Researcher: The surface that the binder covers on the target, a bacterial DUF615 domain-containing protein, comes mostly from helices, with a short loop between them. It mixes greasy side chains with basic ones, a few small polar ones and an acid. These are the two chains.

Target sequence: MISKPEGKTCKMDTDYKSRTQKKNEDKALQSLGEQLVTLSSGQLLTMGLPDELLSAIELVRKIKSHSARRRQIQYIGVLMRQIDPQEIETSLNRIRSGGIRK

Starting binder sequence: NKEKREKKEIIERIAIGLQTLRDVAAEGNEEEIFFVAEFILKLLLELAKKFYPEFKEKVKKIKPFIKELSPKEIIRKLFYLARKIFRKDKEE

A model of the two together, with the target as the first chain:
């Protein structure tokens, strides 16, 4: 039977994501990436981010082209699929609450 | 498997990076072309080291000369290298 009814009680949802669910997850990751781009280099260093992610964020700062900046933020979002977004959100909240500068 | 999925994700990031390169080139930002090109070369080298060792030396040879190339030559070489690797990936 089709997956619309809950005919099977296990495992089916672990193997399948809707296009809409994947789109929303990617948009959320891209939004987190946009927030990371607004941080200072000092703030970013306190987060313990992977070197690839740090390099990608620093590249956005060197790009003035509007179209290219949007694509580089898209790149960051794809890279963030490898990272737990809860860890990023926790670190962002700590930075905002602690008033970390620079 | 896991390695196949990892390779696809790196290729996806390189493809996005090449789109970024096209955007900075279209808007006439020559300095930004160098920044984006250096970023893409790091990705290409990592992909080659892990999955396509036959391209490792070709990518390594371009890296030290990228600042000596014109922006047009940089774009041409990077797209050529990426397309050769992507074509090899599809054939395997």
């Amino acid at each position: 039977m089709i997956s619309k009814p809950e005919g099977k009680t296990c495992k089916m949802d672990t193997d399948y994501k809707s296009r809409t669910q994947k789109k929303n997850e990617d948009k959320a990751l891209q939004s987190l990436g946009e927030q990371l781009v607004t941080l200072s280099s000092g703030q970013l260093l306190t987060m313990g981010l992977p070197d690839e992610l740090l390099s990608a964020i620093e590249l956005v700062r060197k790009i003035k082209s509007h179209s290219a900046r949007r694509r580089q933020i898209q790149y960051i979002g794809v890279l963030m699929r490898q990272i737990d977004p809860q860890e990023i959100e926790t670190s962002l909240n700590r930075i905002r609450s602690g008033g970390i500068r620079k | 498997n896991k390695e196949k999925r990892e390779k696809k994700e790196i290729i996806e990031r390189i493809a996005i990076g090449l789109q970024t390169l096209r955007d900075v080139a279209a808007e006439g930002n020559e300095e930004e072309i160098f920044f984006v090109a250096e970023f893409i070369l790091k990705l290409l080298l990592e992909l080659a080291k892990k999955f396509y060792p036959e391209f490792k030396e070709k990518v390594k040879k371009i890296k030290p000369f990228i600042k000596e190339l014109s922006p047009k030559e940089i774009i041409r070489k990077l797209f050529y290298l990426a397309r050769k690797i992507f074509r090899k990936d599809k054939e395997e």

How does the starting binder sit on that surface?

Modeller: Through its first two helices. On helix 1, the binder's E12 pairs with target R81, D23 pairs with target R71, and R13 and I16 lie against target Y75. On helix 2, E32 caps the loop at target K64, while V36, F39 and L43 cover target L59 and Y75. Structures and outcomes alike are computed here, not measured: likely, but unverified, predictions from a structural model.

Researcher: The starting design is the current lead, then. Trial 1 makes four replacements: D23G and E27K on helix 1, E32Q and L43A on helix 2. How does it fare?

Modeller: It ranks far worse, so the lead stays. In the lead, D23 forms a salt bridge with target R71, E27 hydrogen-bonds to target S65 and S67, E32 holds the backbone of target K64, and L43 rests on target Y75. The variant has no reliable placement, so there are no new contacts to compare. One likely factor is D23G, since glycine has no side chain to offer R71, but four changes share the result.

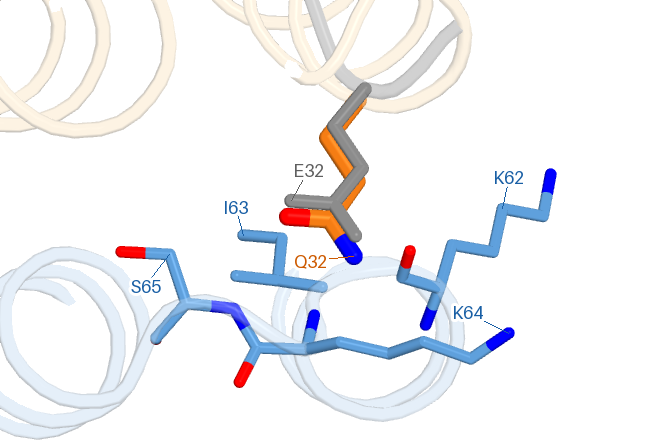
E32Q, with the old side chain gray, the new one orange and target K62, I63, K64 and S65 blue, laid onto the earlier design's pose. Dashes in these pictures mark polar contacts in a single prediction; only those that persist from model to model count as bonds in the text.

Researcher: Trial 2 goes back to the same lead with Q19P and E27R, both on helix 1. What happens?

Modeller: The modelled interface deteriorates severely, and the lead is unchanged. Q19 lies against target R71 and E27 bonds to the serines S65 and S67 of the target; with both replaced, the model finds no dependable way to dock the binder. Proline tends to disrupt the middle of a helix, so Q19P is a plausible cause, though the pair isn't separated.

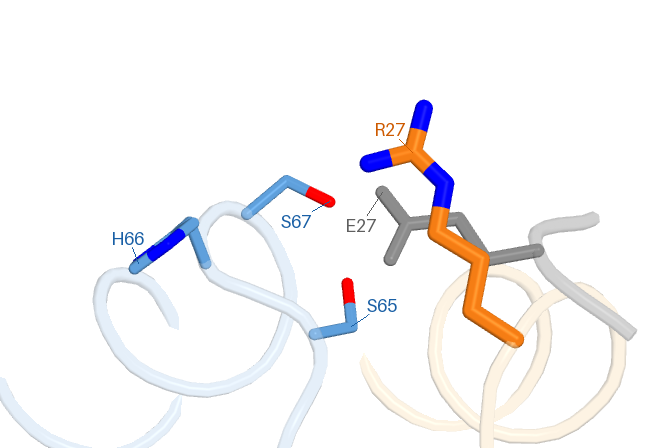
E27R beside target S65, H66 and S67.

Researcher: In trial 3 the replacements are E12N and R22K on helix 1, F39Y on helix 2 and K84E on helix 4. Does the ranking move?

Modeller: Yes, far down, and the current lead holds. R22 and K84 have no steady contact with the target. E12 pairs with target R81 and touches V78, while F39 fills a spot among target S55, A56, L59 and Y75. The variant's pose is too uncertain to read. Asparagine at 12 carries no charge to answer R81, which may contribute, but the contacts can't apportion the loss.

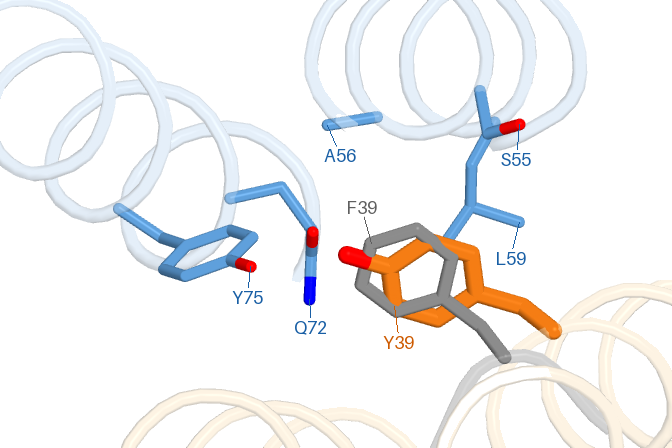
F39Y among target S55, A56, L59, Q72 and Y75.

Researcher: Trial 4 combines R13A and D23E on helix 1, N29G in the loop after it, and E32L on helix 2. Where does that land?

Modeller: Far below the lead, which stays as it is. R13 covers target Y75, V78 and L79; D23 pairs with target R71; N29 touches nothing steadily; E32 bonds to the backbone of target K64. None of these contacts can be traced in the variant, because no trustworthy pose emerges. D23E at least keeps its negative charge. E32L may hurt, since leucine's side chain can't hydrogen-bond to that backbone.

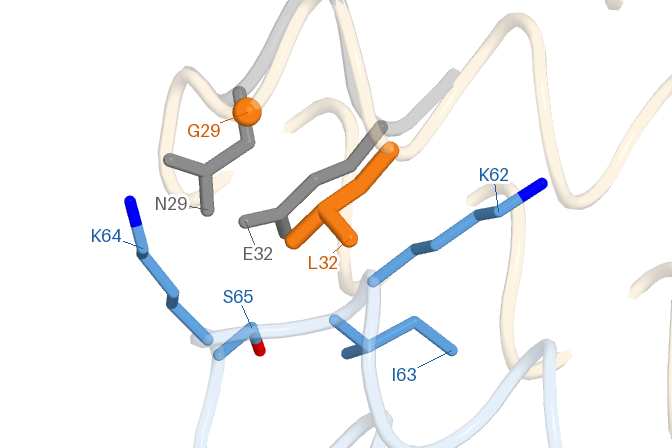
E32L and N29G near target K62, I63, K64 and S65, laid onto the earlier design's pose.

Researcher: Trial 5 is smaller: D23S and, next to it on helix 1, V24A. What is the verdict?

Modeller: It ranks far worse, and the lead doesn't change. This time the pose is readable. S23 still touches target S67 and A68, but it meets R71 with a hydrogen bond where D23 had a salt bridge. V24 makes only slight contact with target I63, S65 and A68, and A24 loses the I63 part. The missing charge opposite R71 is the likelier reason, though so large a drop is more than these modest contact changes explain.

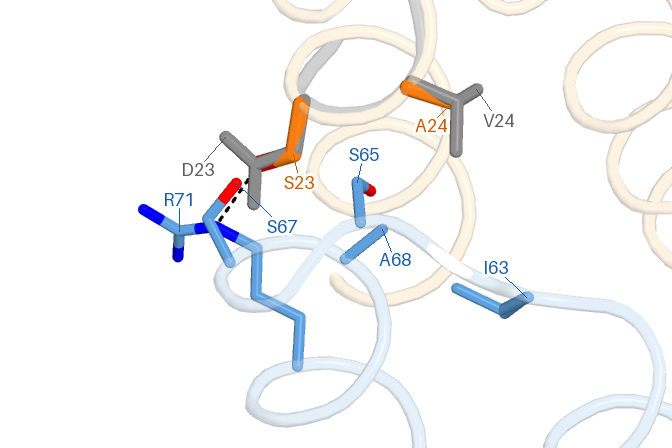
D23S and V24A facing target I63, S65, S67, A68 and R71.

Researcher: Trial 6 has E12Q, R13Y and Q19E along helix 1, and E32R at the start of helix 2. And the result?

Modeller: A much lower rank, with the lead kept. The old side chains meet target R81 (E12), Y75, V78 and L79 (R13), R71 (Q19) and K64 (E32). The variant leaves no confident interface to set against them. E32R puts a positive charge where the target already has K64, and that repulsion may be part of the problem. The other three replacements can't be cleared.

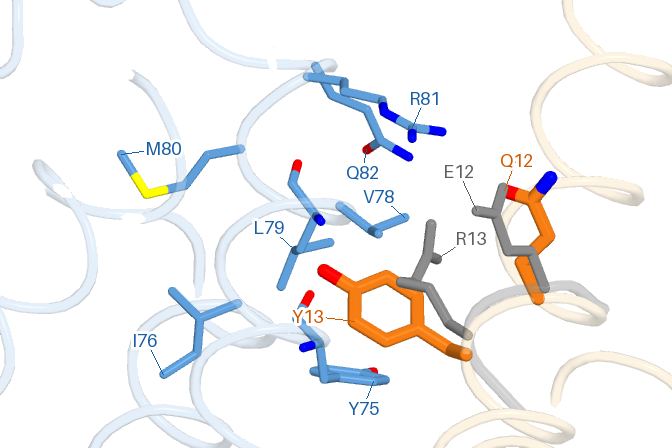
R13Y and E12Q by target Y75, I76, V78, L79, M80, R81 and Q82, laid onto the earlier design's pose.

Researcher: Trial 7 shortens two acids of the lead: E27A on helix 1 and E32D on helix 2. Better or worse?

Modeller: Worse, by a plain margin, and the lead remains. D32 keeps its contacts with target I63 and K64 and its bond to the K64 backbone, and adds one to the backbone of S65. A27, however, loses the hydrogen bonds to target S65 and S67 and only grazes S65. Alanine is probably too small to fill the place of E27, and the extra bond at 32 doesn't make up for it.

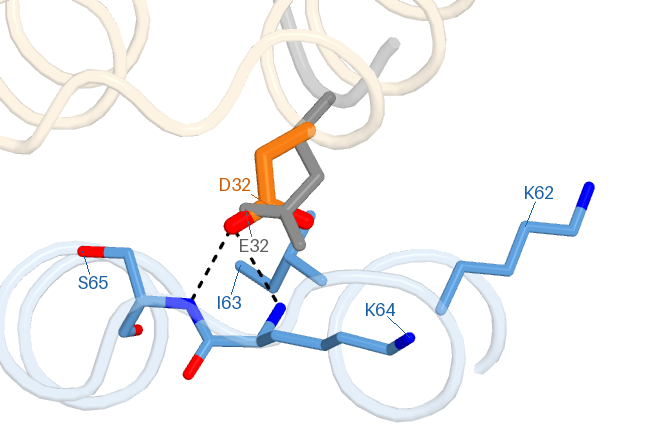
E32D near target K62, I63, K64 and S65.

Researcher: Two greasy side chains of helix 2 change in trial 8: F39L and L43I. What do the predictions say?

Modeller: The modelled interface deteriorates, though not as drastically as in some trials, so the lead stands. L39 still touches target L59 and Y75 but loses S55 and A56. I43 stays on Y75. Nearby, the binder's V36 lets go of target L59 and I63, while F35 picks up L59. Leucine is smaller than phenylalanine, which likely leaves part of that spot uncovered.

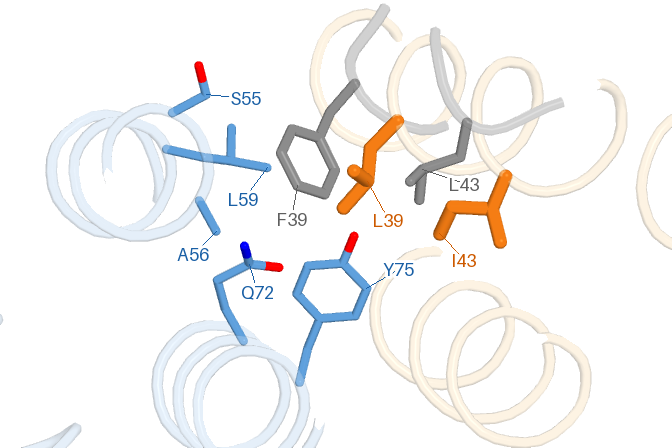
F39L and L43I around target S55, A56, L59, Q72 and Y75.

Researcher: F39L returns in trial 9, now with I16Q on helix 1. How does that pair rank?

Modeller: Far lower than the current lead, which is kept. I16 sits against target Q74 and Y75, and F39 reaches Y75 from helix 2. With both replaced, the binder has no settled position on the target. Glutamine brings polarity to a greasy contact with Y75, a plausible weakness, but F39L is present too.

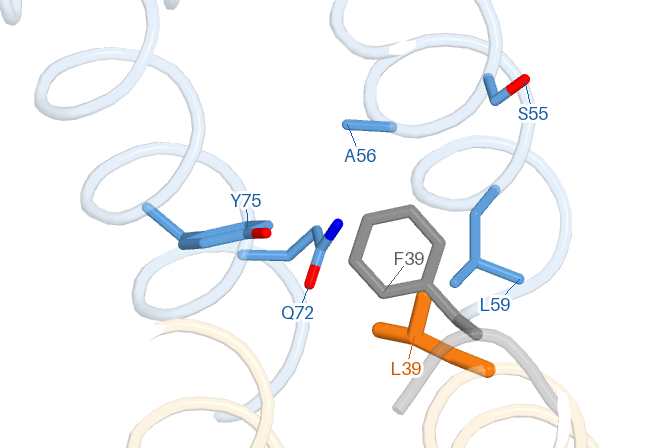
F39L beside target S55, A56, L59, Q72 and Y75.

Researcher: Trial 10 brings in large and greasy side chains: E12F and Q19W on helix 1, E32L and L43W on helix 2. Does the surface accept them?

Modeller: Not in the predictions: the variant ranks far worse and the lead is untouched. E12 and E32 give up their polar contacts with target R81 and K64, while Q19 and L43 leave their places on R71 and Y75. No convincing pose replaces them. E12F removes a charge that pairs with R81, one possible reason among four.

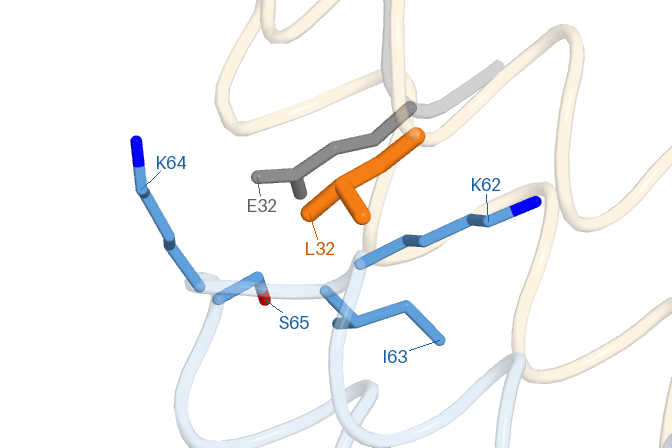
E32L near target K62, I63, K64 and S65, laid onto the earlier design's pose.

Researcher: Trial 11 stays on helix 1, with E9P, T20Q, D23V and E27W. What comes of it?

Modeller: A steep fall in rank, so the lead carries on. E9 has only a faint contact with target Q82. T20 rests on target A68, D23 pairs with R71, and E27 bonds to S65 and S67. The model can't place the variant with any assurance. Valine at 23 has no charge for R71, a likely handicap, though the set can't be untangled.

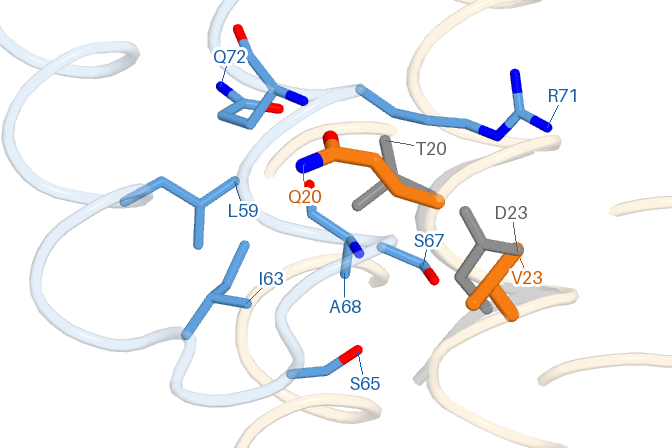
D23V and T20Q facing target L59, I63, S65, S67, A68, R71 and Q72, laid onto the earlier design's pose.

Researcher: Trial 12 pairs I16M on helix 1 with K42Q on helix 2. Where does it rank?

Modeller: Higher than the lead, so it becomes the current lead, and M16 and Q42 are carried forward. M16 keeps target Q74 and Y75 and adds V78; methionine's longer greasy side chain plausibly accounts for the extra reach. Position 42 has no steady target contact before or after. Elsewhere, the binder's L43 now touches target E52, while E12 loses its salt bridge with R81, so the gain isn't free of cost.

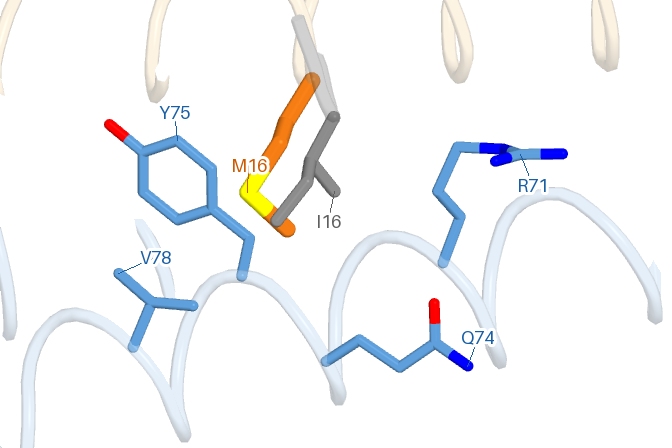
I16M against target R71, Q74, Y75 and V78.

Researcher: On that new lead, trial 13 makes E27W on helix 1 and F39L on helix 2. Does it hold up?

Modeller: No, it ranks far worse, and the M16 and Q42 design stays in front. E27 bonds to target S65 and S67, and F39 covers S55, A56, L59 and Y75; the variant shows no reliable interface in their place. Tryptophan is bulky and can't stand in for an acid beside two serines, which may matter, but F39L shares the blame.

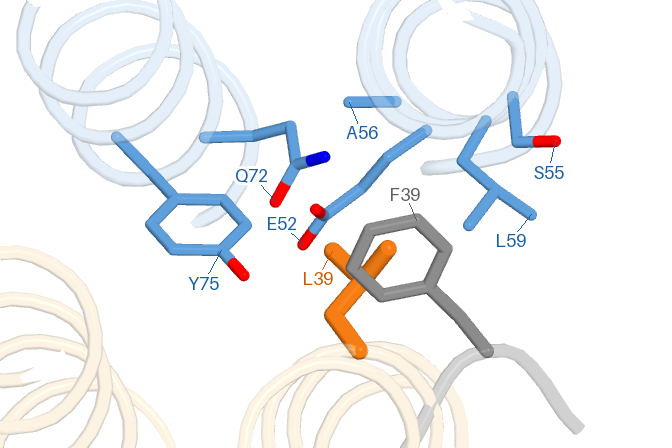
F39L near target E52, S55, A56, L59, Q72 and Y75.

Researcher: Trial 14 is made of V24A on helix 1 and F35Y on helix 2. What changes?

Modeller: Very little: it ranks level with the current lead, which is retained. A24 keeps the same slight contact with target S65 and A68 as V24, and Y35 stays on target K62 as F35 does. The binder's E32 gains a hydrogen bond to S65, without a visible benefit in rank. Tyrosine keeps the aromatic ring, which probably explains why 35 tolerates it.

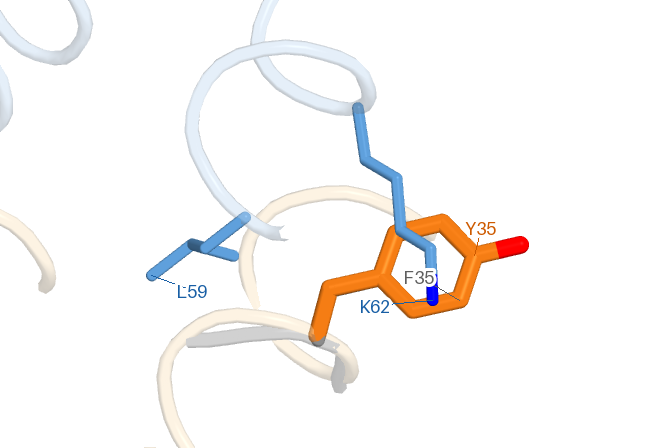
F35Y by target L59 and K62.

Researcher: Trial 15 makes M16I and D23E on helix 1, F39Q on helix 2 and K56L on helix 3. What is the outcome?

Modeller: The modelled interface improves, and this is the new lead. It carries I16, E23, Q39 and L56, along with the earlier Q42. I16 gives up target V78 but gains R71. E23 keeps the salt bridge with R71 and bonds to the backbone of A68. Q39 drops S55 and A56, keeps L59 and Y75, and hydrogen-bonds to Q72, a polar match that may offset the lost greasy contact. Position 56 touches nothing. The binder's E9 also gains V78 and a salt bridge with R81, and E12 gains V78, whereas V36 and E32 lose some packing. No single replacement can claim the improvement.

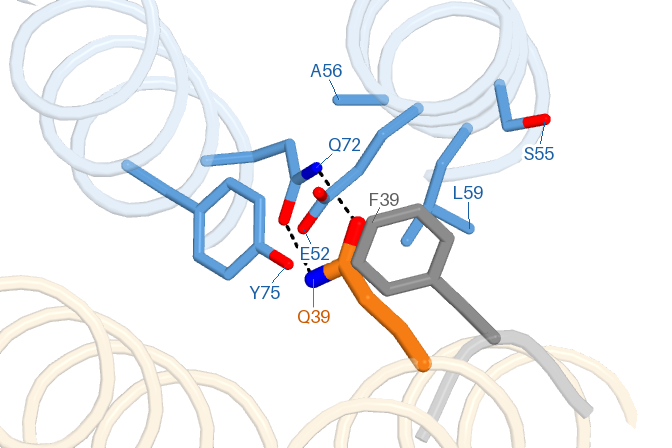
F39Q among target E52, S55, A56, L59, Q72 and Y75.

Researcher: From this lead, trial 16 takes R13G and T20I, both on helix 1. How does it compare?

Modeller: About even, so the lead is kept. R13 forms a salt bridge with target E52 and covers Y75, V78 and L79; G13 hardly meets Y75. I20 swaps target A68 for R71 and Q72. The binder's R5 now pairs with E52 and touches Q82, and E32 gains K62, while E9 loses V78. Another positive charge reaching E52 probably cushions the loss of R13.

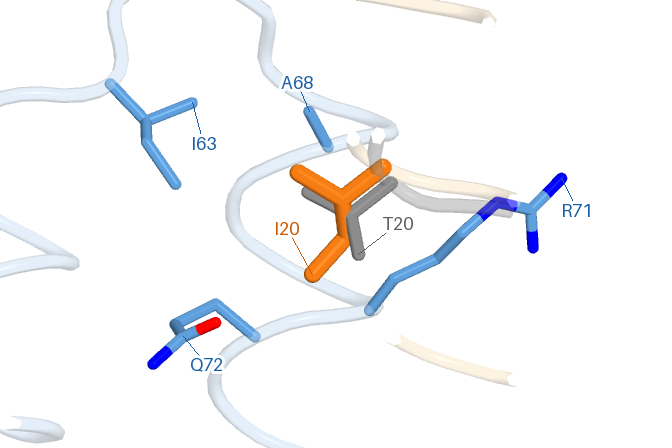
T20I near target I63, A68, R71 and Q72.

Researcher: Trial 17 replaces two charged residues of helix 1: E9N and R13Q. What follows?

Modeller: It ranks worse, and the lead stays. N9 still touches target V78 but has a hydrogen bond to R81 instead of a salt bridge. Q13 keeps Y75, V78 and L79, yet its salt bridge with target E52 is gone. Packing survives almost intact, so the loss of two charge pairs is the likely reason.

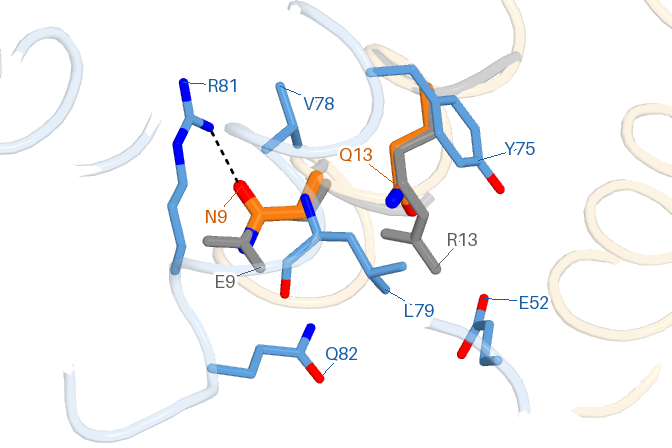
R13Q and E9N facing target E52, Y75, V78, L79, R81 and Q82.

Researcher: F35Y comes back in trial 18, this time with E27K on helix 1. Any shift?

Modeller: No real one; the two designs rank about equal, and the lead remains. Y35 covers target L59 and K62 just as F35 does. K27 loses the hydrogen bond to target S65 but still lies against it, and the binder's E23 gains A68. Lysine is long enough to keep covering S65, which may be why this change is tolerated.

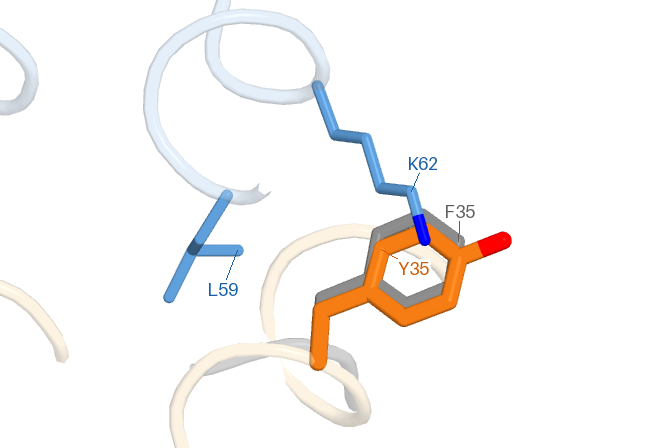
F35Y against target L59 and K62.

Researcher: And trial 19, with R13Q, Q19Y and E27M on helix 1 and E32L on helix 2?

Modeller: It ranks far below the lead, which is unchanged. R13 pairs with target E52, Q19 bonds to R71, E27 bonds to S65, and E32 bonds to the backbone of K64. The variant has no pose firm enough to show what replaces them. All four new side chains are uncharged, and three of them replace charged ones, so lost polar pairing is a reasonable suspect.

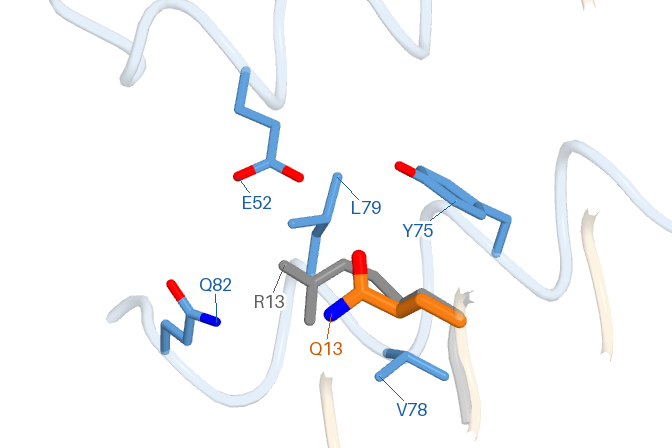
R13Q by target E52, Y75, V78, L79 and Q82, laid onto the earlier design's pose.

Researcher: Which design comes out best overall, and how does it differ from the start?

Modeller: The lead set in trial 15. It ranks better than the start and differs by D23E, F39Q, K42Q and K56L; position 16 is isoleucine again.

Final binder sequence: NKEKREKKEIIERIAIGLQTLREVAAEGNEEEIFFVAEQILQLLLELAKKFYPEFLEKVKKIKPFIKELSPKEIIRKLFYLARKIFRKDKEE

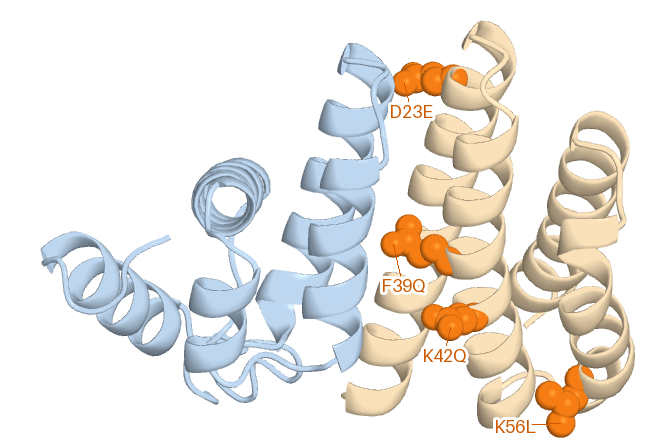
The whole final complex, target pale blue and binder pale orange, with the side chains that differ from the start as orange spheres.

Researcher: What does this target want from a binder?

Modeller: The predictions favor acids on helix 1 facing the target's basic residues: E9 and E12 toward R81, and E23 toward R71. At 23, glycine, serine and valine all appear in designs that rank far worse; glutamate appears in one such design but also in the best. An arginine at 13 suits target E52, although glycine is tolerated when R5 takes over that pairing.

Between those charges, position 16 favors a greasy side chain against target Y75, either isoleucine or methionine. Position 19 does best as glutamine beside R71, with every replacement there sitting in a far worse design. At 27, a side chain long enough to cover target S65 seems to help; glutamate does this, and lysine passes in one setting but not in another.

On helix 2, the predictions favor an acid at 32 for the backbone of target K64, an aromatic at 35 over L59 and K62, and leucine at 43 on Y75. Position 39 works as phenylalanine and, in the best design, as glutamine bonding to Q72. Leucine there ranks lower all three times.

What to avoid, then, is leucine or a positive charge at 32, proline within helix 1, and uncharged side chains opposite R71. Most of these changes came in groups, so each is a lean, not a proof. One loose end remains in the best design: the binder's E46 lies close to target E52, and like charges repel.